# Antibody Fv substitutions against a DUF3263 domain-containing protein

Target, a DUF3263 domain-containing protein from Actinomycetota: MAPNGVVDDGFLRRYRELLDAEDAAFDELEHAVEDGDREHYELDFSTWKQTVVRRLAFLERQGLSPVSTSA

Starting Fv, with heavy (HC) and light (LC) chains each numbered sequentially: VH: EVQLVESGGGLVQPGGSLRLSCAASGFTSTYDENNWVRQAPGKGLEWVGQILDRDVHYTTHYAESVKGRFTISRDDSKNSLYLQMNSLKTEDTAVYYCARLVFTEDYTELYWGQGTTVTVSS VL: DIVMTQTPLSLSVTPGQPASISCKSSQSMEEDDLGPNLNWVLQKPGQSPQRLIYEVSNRDSGVPDRFSGSGSGTDFTLKISRVEAEDVGVYYCMQFFFTITFGQGTKLEIK

Backbone model:
Amino acid sequence: MAPNGVVDDGFLRRYRELLDAEDAAFDELEHAVEDGDREHYELDFSTWKQTVVRRLAFLERQGLSPVSTSA
Amino acid sequence: EVQLVESGGGLVQPGGSLRLSCAASGFTSTYDENNWVRQAPGKGLEWVGQILDRDVHYTTHYAESVKGRFTISRDDSKNSLYLQMNSLKTEDTAVYYCARLVFTEDYTELYWGQGTTVTVSS
Amino acid sequence: DIVMTQTPLSLSVTPGQPASISCKSSQSMEEDDLGPNLNWVLQKPGQSPQRLIYEVSNRDSGVPDRFSGSGSGTDFTLKISRVEAEDVGVYYCMQFFFTITFGQGTKLEIK
């Protein structure tokens, strides 16, 4: 079945959670940069990258991906 | 059902070259990181290198022990991952696994192939 | 680079008895929104590795509940409440934030 692509209450709740996690991870990355904390920077950067990827993967699963993704 | 299948292992002399392949099937997500992991006889698992997805320009990283000798590539149109091994040494003798990390909104999935054996000896 | 250190490196256990494996990371795994990226992998004899535990304490699909994980910061533990014959193999702790890093492995044998 083709993906629904409909933005409903369930989608909005989950997407907001993903956006909030990404924002929080970015805030931690900014903090590590400001403090010059090289060890926390690498962990915080990897974490932020993963939150971005998780949000994009959600959109792909919902059929809202900006690029063609499956065979 | 998802599947990873390595191939291309064999016997090679020191200084030689070999190319390993990992064919993937059943995967529907493009958000992944592809890795090679090896295991020398009687030893533990050792990460060899990785290639990231298209969104980060297929960036590669390598373990120091293989840097400059091994090259990882991928061909998304064939769902395949490759490991080009040059200037092989006896210490490169191992079973080589492909390992795929697939990102979802809730967690990261981890898949392994069955492994292919590389023997480097005179 | 993150270093993962396991203890013990070898265990010999009577069936039905508990087993415990420790993993210590060279840097903290606590500061992220995704939870700690600490995994446990089992490689049974002659088989490919398979994941047992992800994010410290979550069992992967099909993993018996006699396996449990715990820990925080830099110190993590895998416990098997009652060891069975099919639990034989090598257990690795593993992280994949920066690349993949494994502990040295802990070989579990039946006594």

The structures and binding effects described here are all predicted, and none has been measured.

## LC Asp33Gly

LC Asp33, in CDR-L1, grazes target Ala21 and Ala24. With glycine in its place, the candidate scores above the starting design and becomes the current lead.

Gly33 lightly touches both alanines plus target Ala25 and Thr51. LC Glu31 now rests on target Leu43 and Thr47, and HC Val56 on target Lys49. Removing a carboxylate from beside a nonpolar helix surface probably lets the loop settle closer.

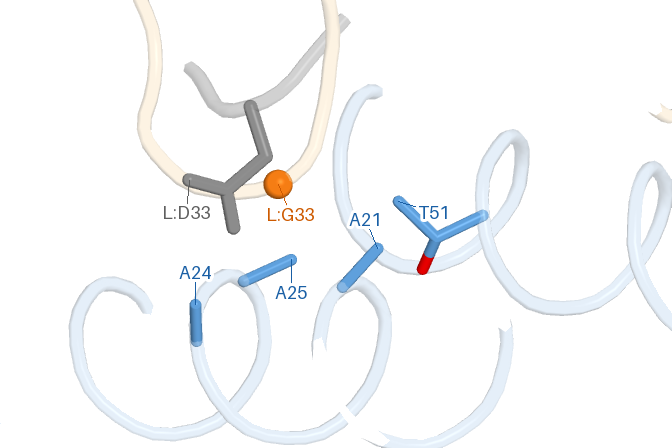
LC Asp33Gly, with the old residue in gray, the new one in orange, and target Ala21, Ala24, Ala25 and Thr51 in blue. These views use one predicted model apiece and draw its polar contacts as dashes; some don't hold up in repeat predictions, and the text doesn't count them.

## HC Ser29Tyr

HC Ser29, in CDR-H1, hydrogen-bonds to target Glu60. Tyrosine here scores far below the current lead and is dropped.

The model cannot place this candidate reliably, so its contacts are unknown. Plausibly, the much longer side chain cannot put its hydroxyl where serine does.

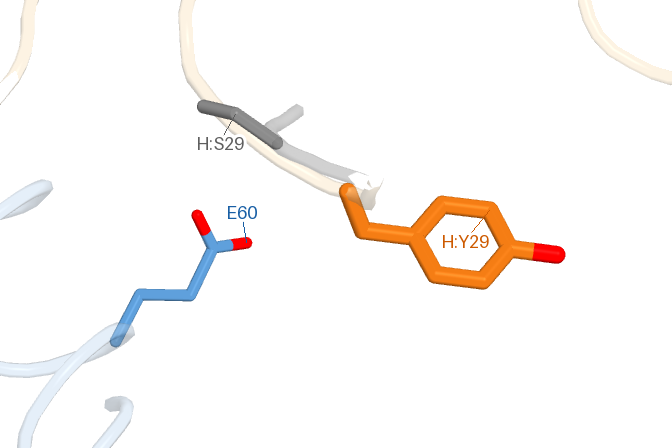
HC Ser29Tyr, laid onto the earlier design's pose, with target Glu60.

## LC Asp32Lys and LC Asn37Gln

Both substitutions lie in CDR-L1. Asp32 rests against target Ala24 and Glu28, bringing two negative charges together, while Asn37 has no stable contact. The pair scores above the current lead and is carried forward.

Lys32 keeps the same neighbors without the repulsion, and Gln37 brushes target Gln50 and Arg54. LC Glu31 gains a hydrogen bond to target Thr47, although HC Val56 leaves target Lys49 and LC Leu34 leaves target Thr51. Charge relief is a likely explanation, but neither substitution is tested alone.

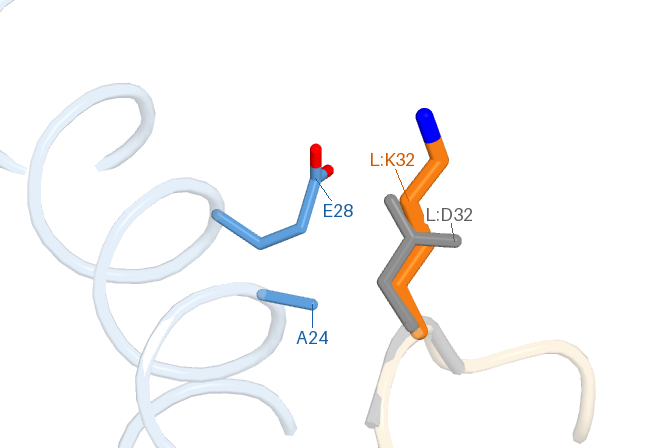
LC Asp32Lys beside target Ala24 and Glu28.

## HC Glu105Tyr

HC Glu105, in CDR-H3, forms a salt bridge with target Arg61, lies against target Arg14, Leu18 and Phe58, and makes a backbone hydrogen bond to Arg14. The tyrosine candidate scores far below the current lead.

The ring still touches Arg61 but cannot pair with its charge, and the Leu18 contact disappears. Hydrogen bonds from HC Ser29 and the HC Thr30 backbone to target Glu60, and from HC Thr108 to target Arg54, also go. The glutamate may therefore help position the whole heavy chain.

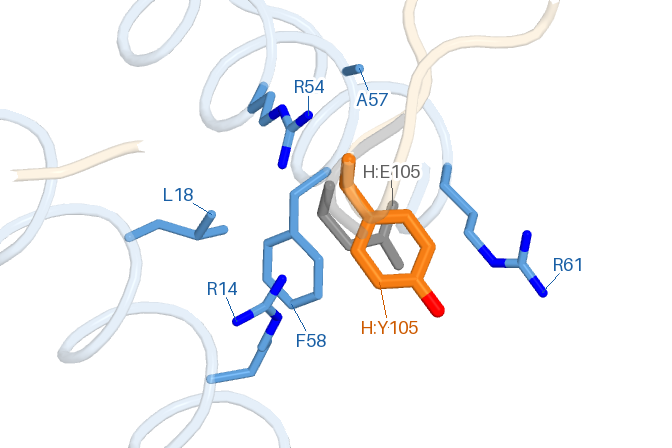
HC Glu105Tyr among target Arg14, Leu18, Phe58 and Arg61.

## HC Glu105Asp and LC Glu31Arg

This candidate shortens the HC acid paired with target Arg61 and reverses the charge of LC Glu31, which touches target Leu43, hydrogen-bonds to Thr47 and sits near the like-charged Asp44. It scores about level with the current lead, which stays.

Asp105 forms salt bridges with target Arg14 and Arg61, while Arg31 pairs with Asp44 but lacks the Thr47 hydrogen bond. Further bridges appear elsewhere. The substitutions may offset each other, or the new ion pairs may barely repay the cost of shedding water.

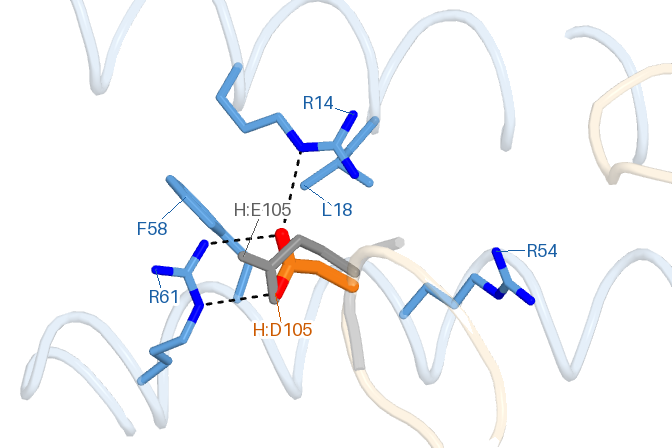
HC Glu105Asp with target Arg14, Leu18, Phe58 and Arg61.

## HC Glu105Val and LC Phe97Met

Valine replaces the HC partner of target Arg61. Methionine replaces LC Phe97, a CDR-L3 residue that leans on target Leu43 and makes backbone hydrogen bonds to Ser46 and Gln50. Together they score below the current lead.

Val105 touches target Ala57, Phe58 and Arg61 without polar bonds, and Met97 keeps only the Ser46 bond. The same neighboring HC hydrogen bonds vanish as with Tyr105, which suggests the missing carboxylate matters, though methionine may contribute.

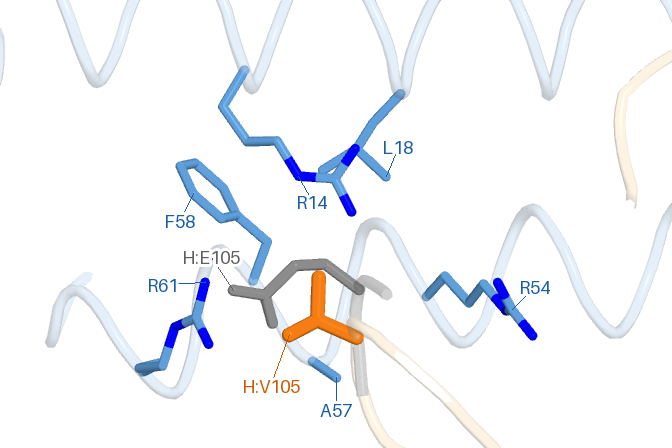
HC Glu105Val near target Arg14, Ala57, Phe58 and Arg61.

## LC Leu34Trp

LC Leu34, in CDR-L1, nestles against target Thr47, Gln50 and Arg54. Enlarging it to tryptophan gives a candidate that scores below the current lead.

The indole reaches target Leu18, Ala21 and Thr51 while still touching Arg54. That arginine loses its salt bridge with LC Glu55 and trades its backbone hydrogen bond with HC Asp106 for bonds with HC Thr104 and Tyr107. The added bulk seems to disturb a polar network worth more than the new packing.

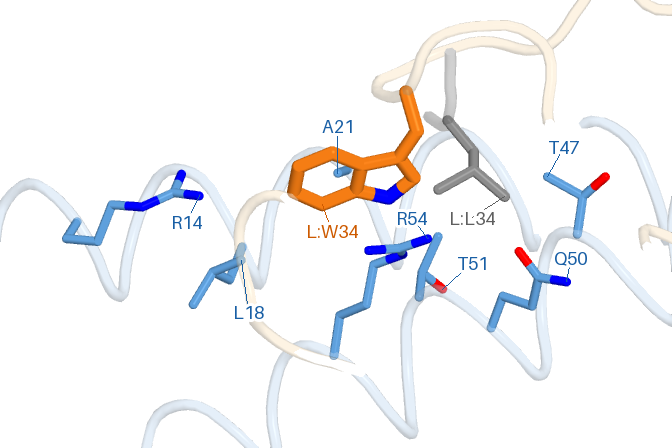
LC Leu34Trp with target Leu18, Ala21, Thr47, Gln50, Thr51 and Arg54.

## HC Glu33His and HC Leu52Lys

HC Glu33, in CDR-H1, forms a salt bridge with target Lys49, which HC Leu52 in CDR-H2 only skims. The double substitution scores below the current lead.

Neither new residue holds a steady contact. Removing an acid and adding a positive charge near Lys49 could each be unfavorable, and their effects cannot be separated.

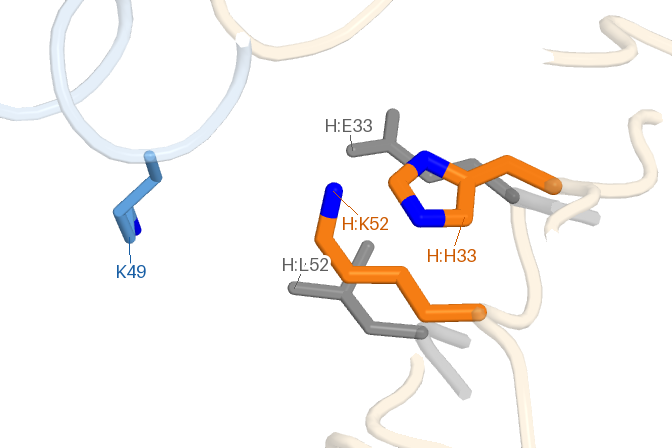
HC Leu52Lys and HC Glu33His around target Lys49.

## HC Glu105Asp and LC Gly33Ala

The HC acid facing target Arg61 is shortened, and a methyl group is added to LC Gly33, which grazes target Ala21, Ala24 and Thr51. This combination scores below the current lead.

Asp105 bridges target Arg14 and Arg61, and Ala33 meets target Ala25. However, hydrogen bonds from LC Glu31 to target Thr47 and from HC Thr108 to target Arg54 are lost. The methyl may displace CDR-L1, or the shorter acid may tug on CDR-H3.

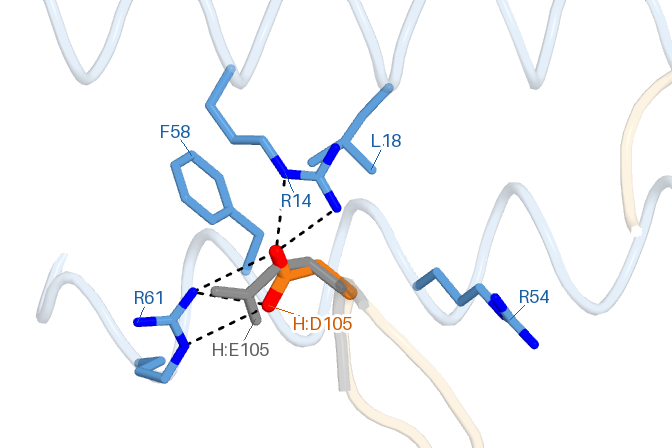
HC Glu105Asp beside target Arg14, Arg54 and Arg61.

## HC Arg54Ser and HC Thr108Asp

HC Arg54, in CDR-H2, has no stable contact, whereas HC Thr108, in CDR-H3, hydrogen-bonds to the target's own Arg54. With both replaced, the Fv scores below the current lead.

Ser54 remains unengaged, and Asp108 only brushes the arginine despite its complementary charge. LC Phe96 and Phe97 lose their backbone hydrogen bonds to target Gln50. Hydrogen-bond geometry may matter more here than charge, although the serine's share is unknown.

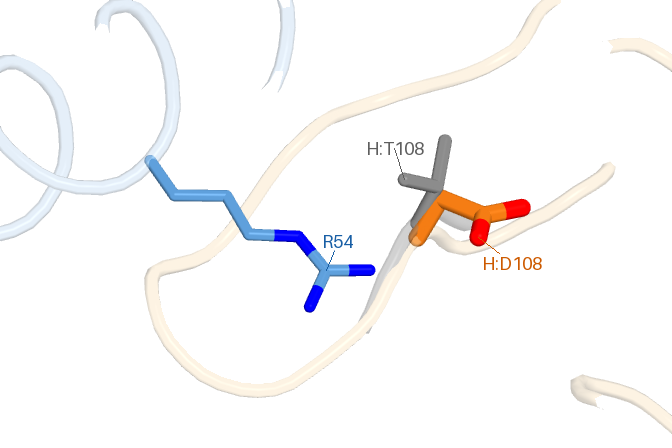
HC Thr108Asp next to target Arg54.

## HC Ser29Tyr

Tyrosine again replaces the serine bonded to target Glu60, now with LC Lys32 and Gln37 present. The candidate scores below the current lead.

Tyr29 makes only glancing contact with target Arg61. Both the serine's bond and the HC Thr30 backbone bond to Glu60 are gone, suggesting that the ring shifts the loop.

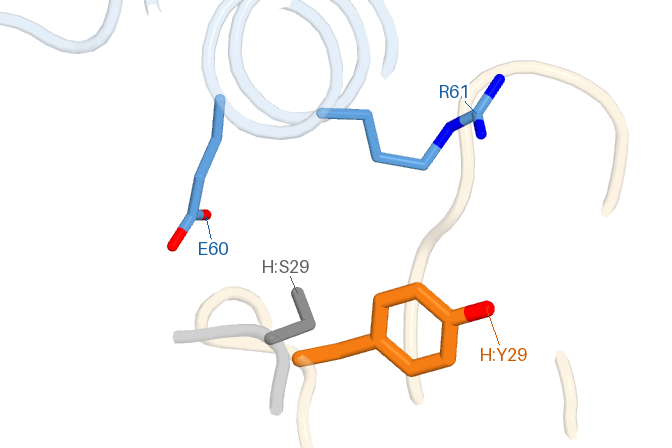
HC Ser29Tyr with target Glu60 and Arg61.

## HC Val56Phe and LC Phe97Leu

HC Val56, in CDR-H2, has no steady contact in the current lead. LC Phe97 touches target Leu43 and makes backbone hydrogen bonds to Ser46 and Gln50. This candidate scores above the current lead and replaces it.

Phe56 lies against target Lys49 and Val53, Leu97 preserves its predecessor's contacts, and LC Leu34 regains target Thr51. The new ring probably covers nonpolar surface that valine reaches poorly, but the gain belongs to the pair.

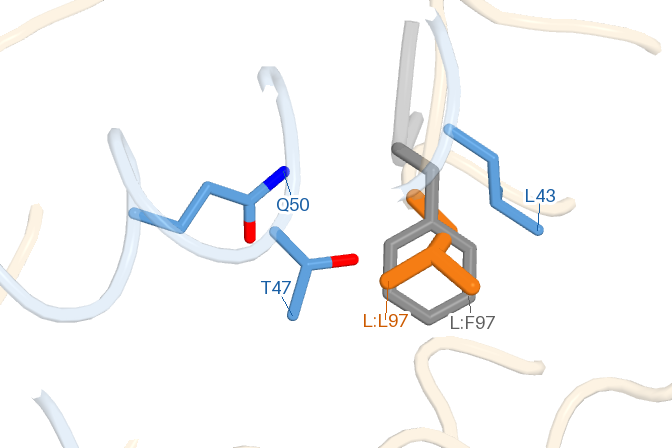
LC Phe97Leu with target Leu43, Thr47 and Gln50.

## HC Ser29Tyr

In the updated lead, HC Ser29 still hydrogen-bonds to target Glu60. Tyrosine scores below the current lead in this background too.

Tyr29 merely grazes Glu60, and HC Thr30 loses its hydrogen bonds to that residue as well. The site appears to suit a short hydrogen-bond donor.

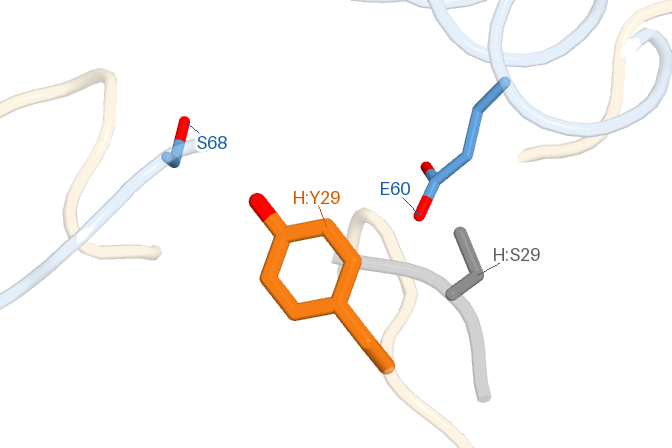
HC Ser29Tyr near target Glu60 and Ser68.

## HC Arg54Glu and HC Glu105Asp

A charge reversal at the unengaged HC Arg54 accompanies shortening of the acid paired with target Arg61. The result scores below the current lead.

Glu54 finds no partner, and Asp105 again bridges target Arg14 and Arg61. HC Thr108 loses its hydrogen bond to target Arg54, but the contacts otherwise do little to explain the decline.

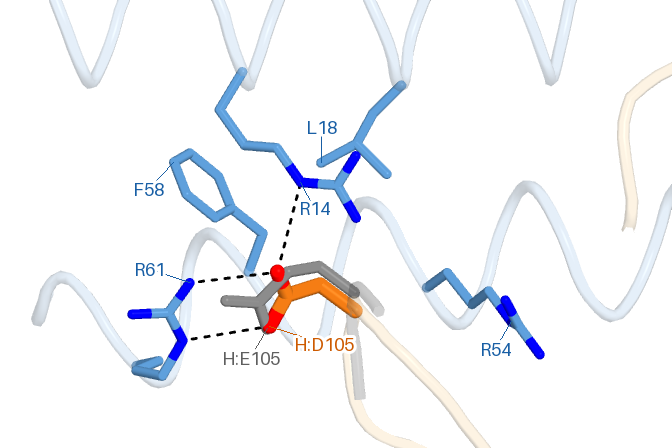
HC Glu105Asp among target Arg14, Leu18, Arg54, Phe58 and Arg61.

## HC Thr104Asp and LC Glu31Asp

HC Thr104, in CDR-H3, lightly touches target Arg54 and Ala57. LC Glu31 rests on target Leu43 and hydrogen-bonds to Thr47. Aspartate at both positions scores below the current lead.

Asp104 gains nothing. Asp31 loses the Leu43 contact and the hydrogen bond, and now sits near target Glu28 as well as Asp44. Shorter reach and added repulsion are plausible causes, though neither substitution is isolated.

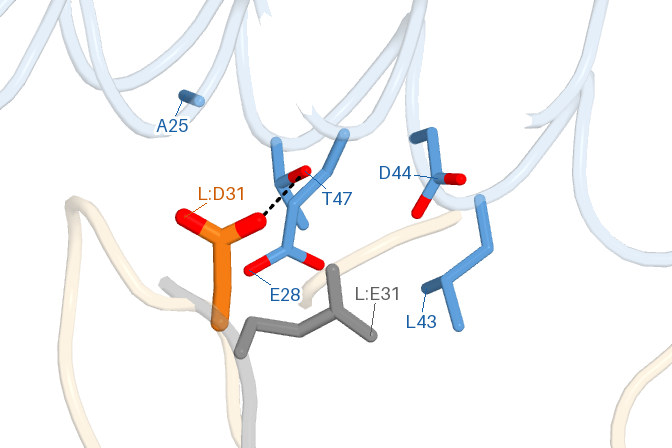
LC Glu31Asp with target Glu28, Leu43, Asp44 and Thr47.

## HC Phe103Tyr

HC Phe103, in CDR-H3, lies against target Gln50 and Val53. Tyrosine scores roughly even with the current lead and is not adopted.

The ring keeps its contacts and adds a hydrogen bond to target Lys49, which may simply replace a bond to water.

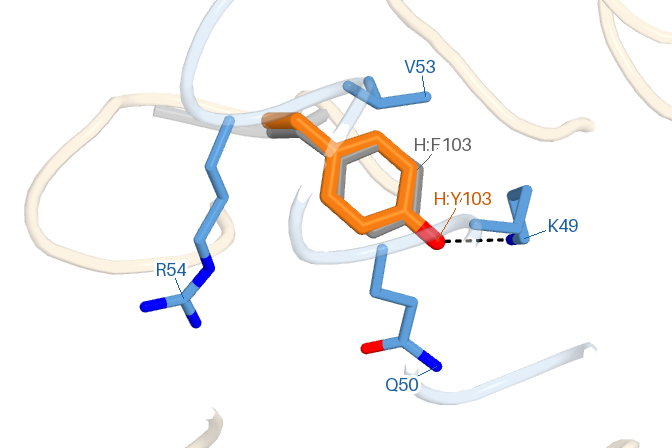
HC Phe103Tyr with target Lys49, Gln50, Val53 and Arg54.

## The resulting design

The best design combines HC Val56Phe with LC Asp32Lys, Asp33Gly, Asn37Gln and Phe97Leu. It scores far above the starting Fv, and its interface is predicted with moderate confidence.

Final sequence: VH: EVQLVESGGGLVQPGGSLRLSCAASGFTSTYDENNWVRQAPGKGLEWVGQILDRDFHYTTHYAESVKGRFTISRDDSKNSLYLQMNSLKTEDTAVYYCARLVFTEDYTELYWGQGTTVTVSS VL: DIVMTQTPLSLSVTPGQPASISCKSSQSMEEKGLGPQLNWVLQKPGQSPQRLIYEVSNRDSGVPDRFSGSGSGTDFTLKISRVEAEDVGVYYCMQFLFTITFGQGTKLEIK

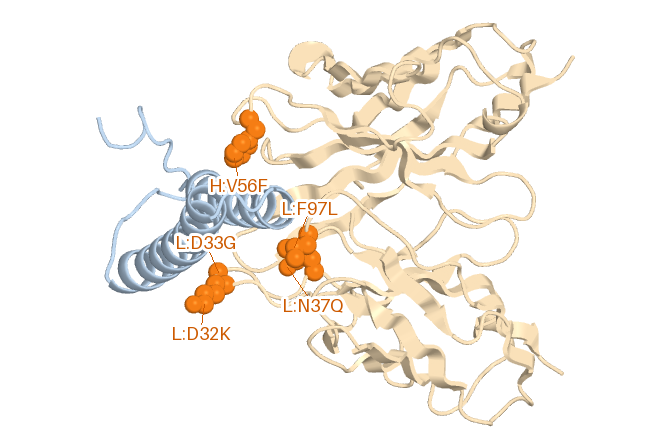
The final complex, with the target in pale blue, the binder in pale orange, and side chains that differ from the start as orange spheres.

## What this target wants from a binder

The predictions favor acids facing the target's basic residues: HC Glu105 at Arg61, HC Asp106 at Arg14, HC Glu33 at Lys49 and LC Glu55 at Arg54. They also favor small hydroxyl side chains, with HC Ser29 and Thr30 at target Glu60 and HC Thr108 at target Arg54.

Aromatic HC Tyr31, Phe56 and Phe103 cover the target helix from Lys49 to Glu60. Leucine suffices at LC 34 and 97, while CDR-L3 makes backbone hydrogen bonds to target Ser46 and Gln50. In CDR-L1, the favored arrangement is Glu31 reaching target Thr47, Lys32 beside target Glu28, and Gly33 by the target's alanines.

The predictions argue against bulky rings at HC 29 and LC 34, uncharged residues at HC 105, and exchanging negative for positive charge near target Lys49. Extra salt bridges or hydrogen bonds do not by themselves improve predicted binding, particularly when existing bonds are lost in return.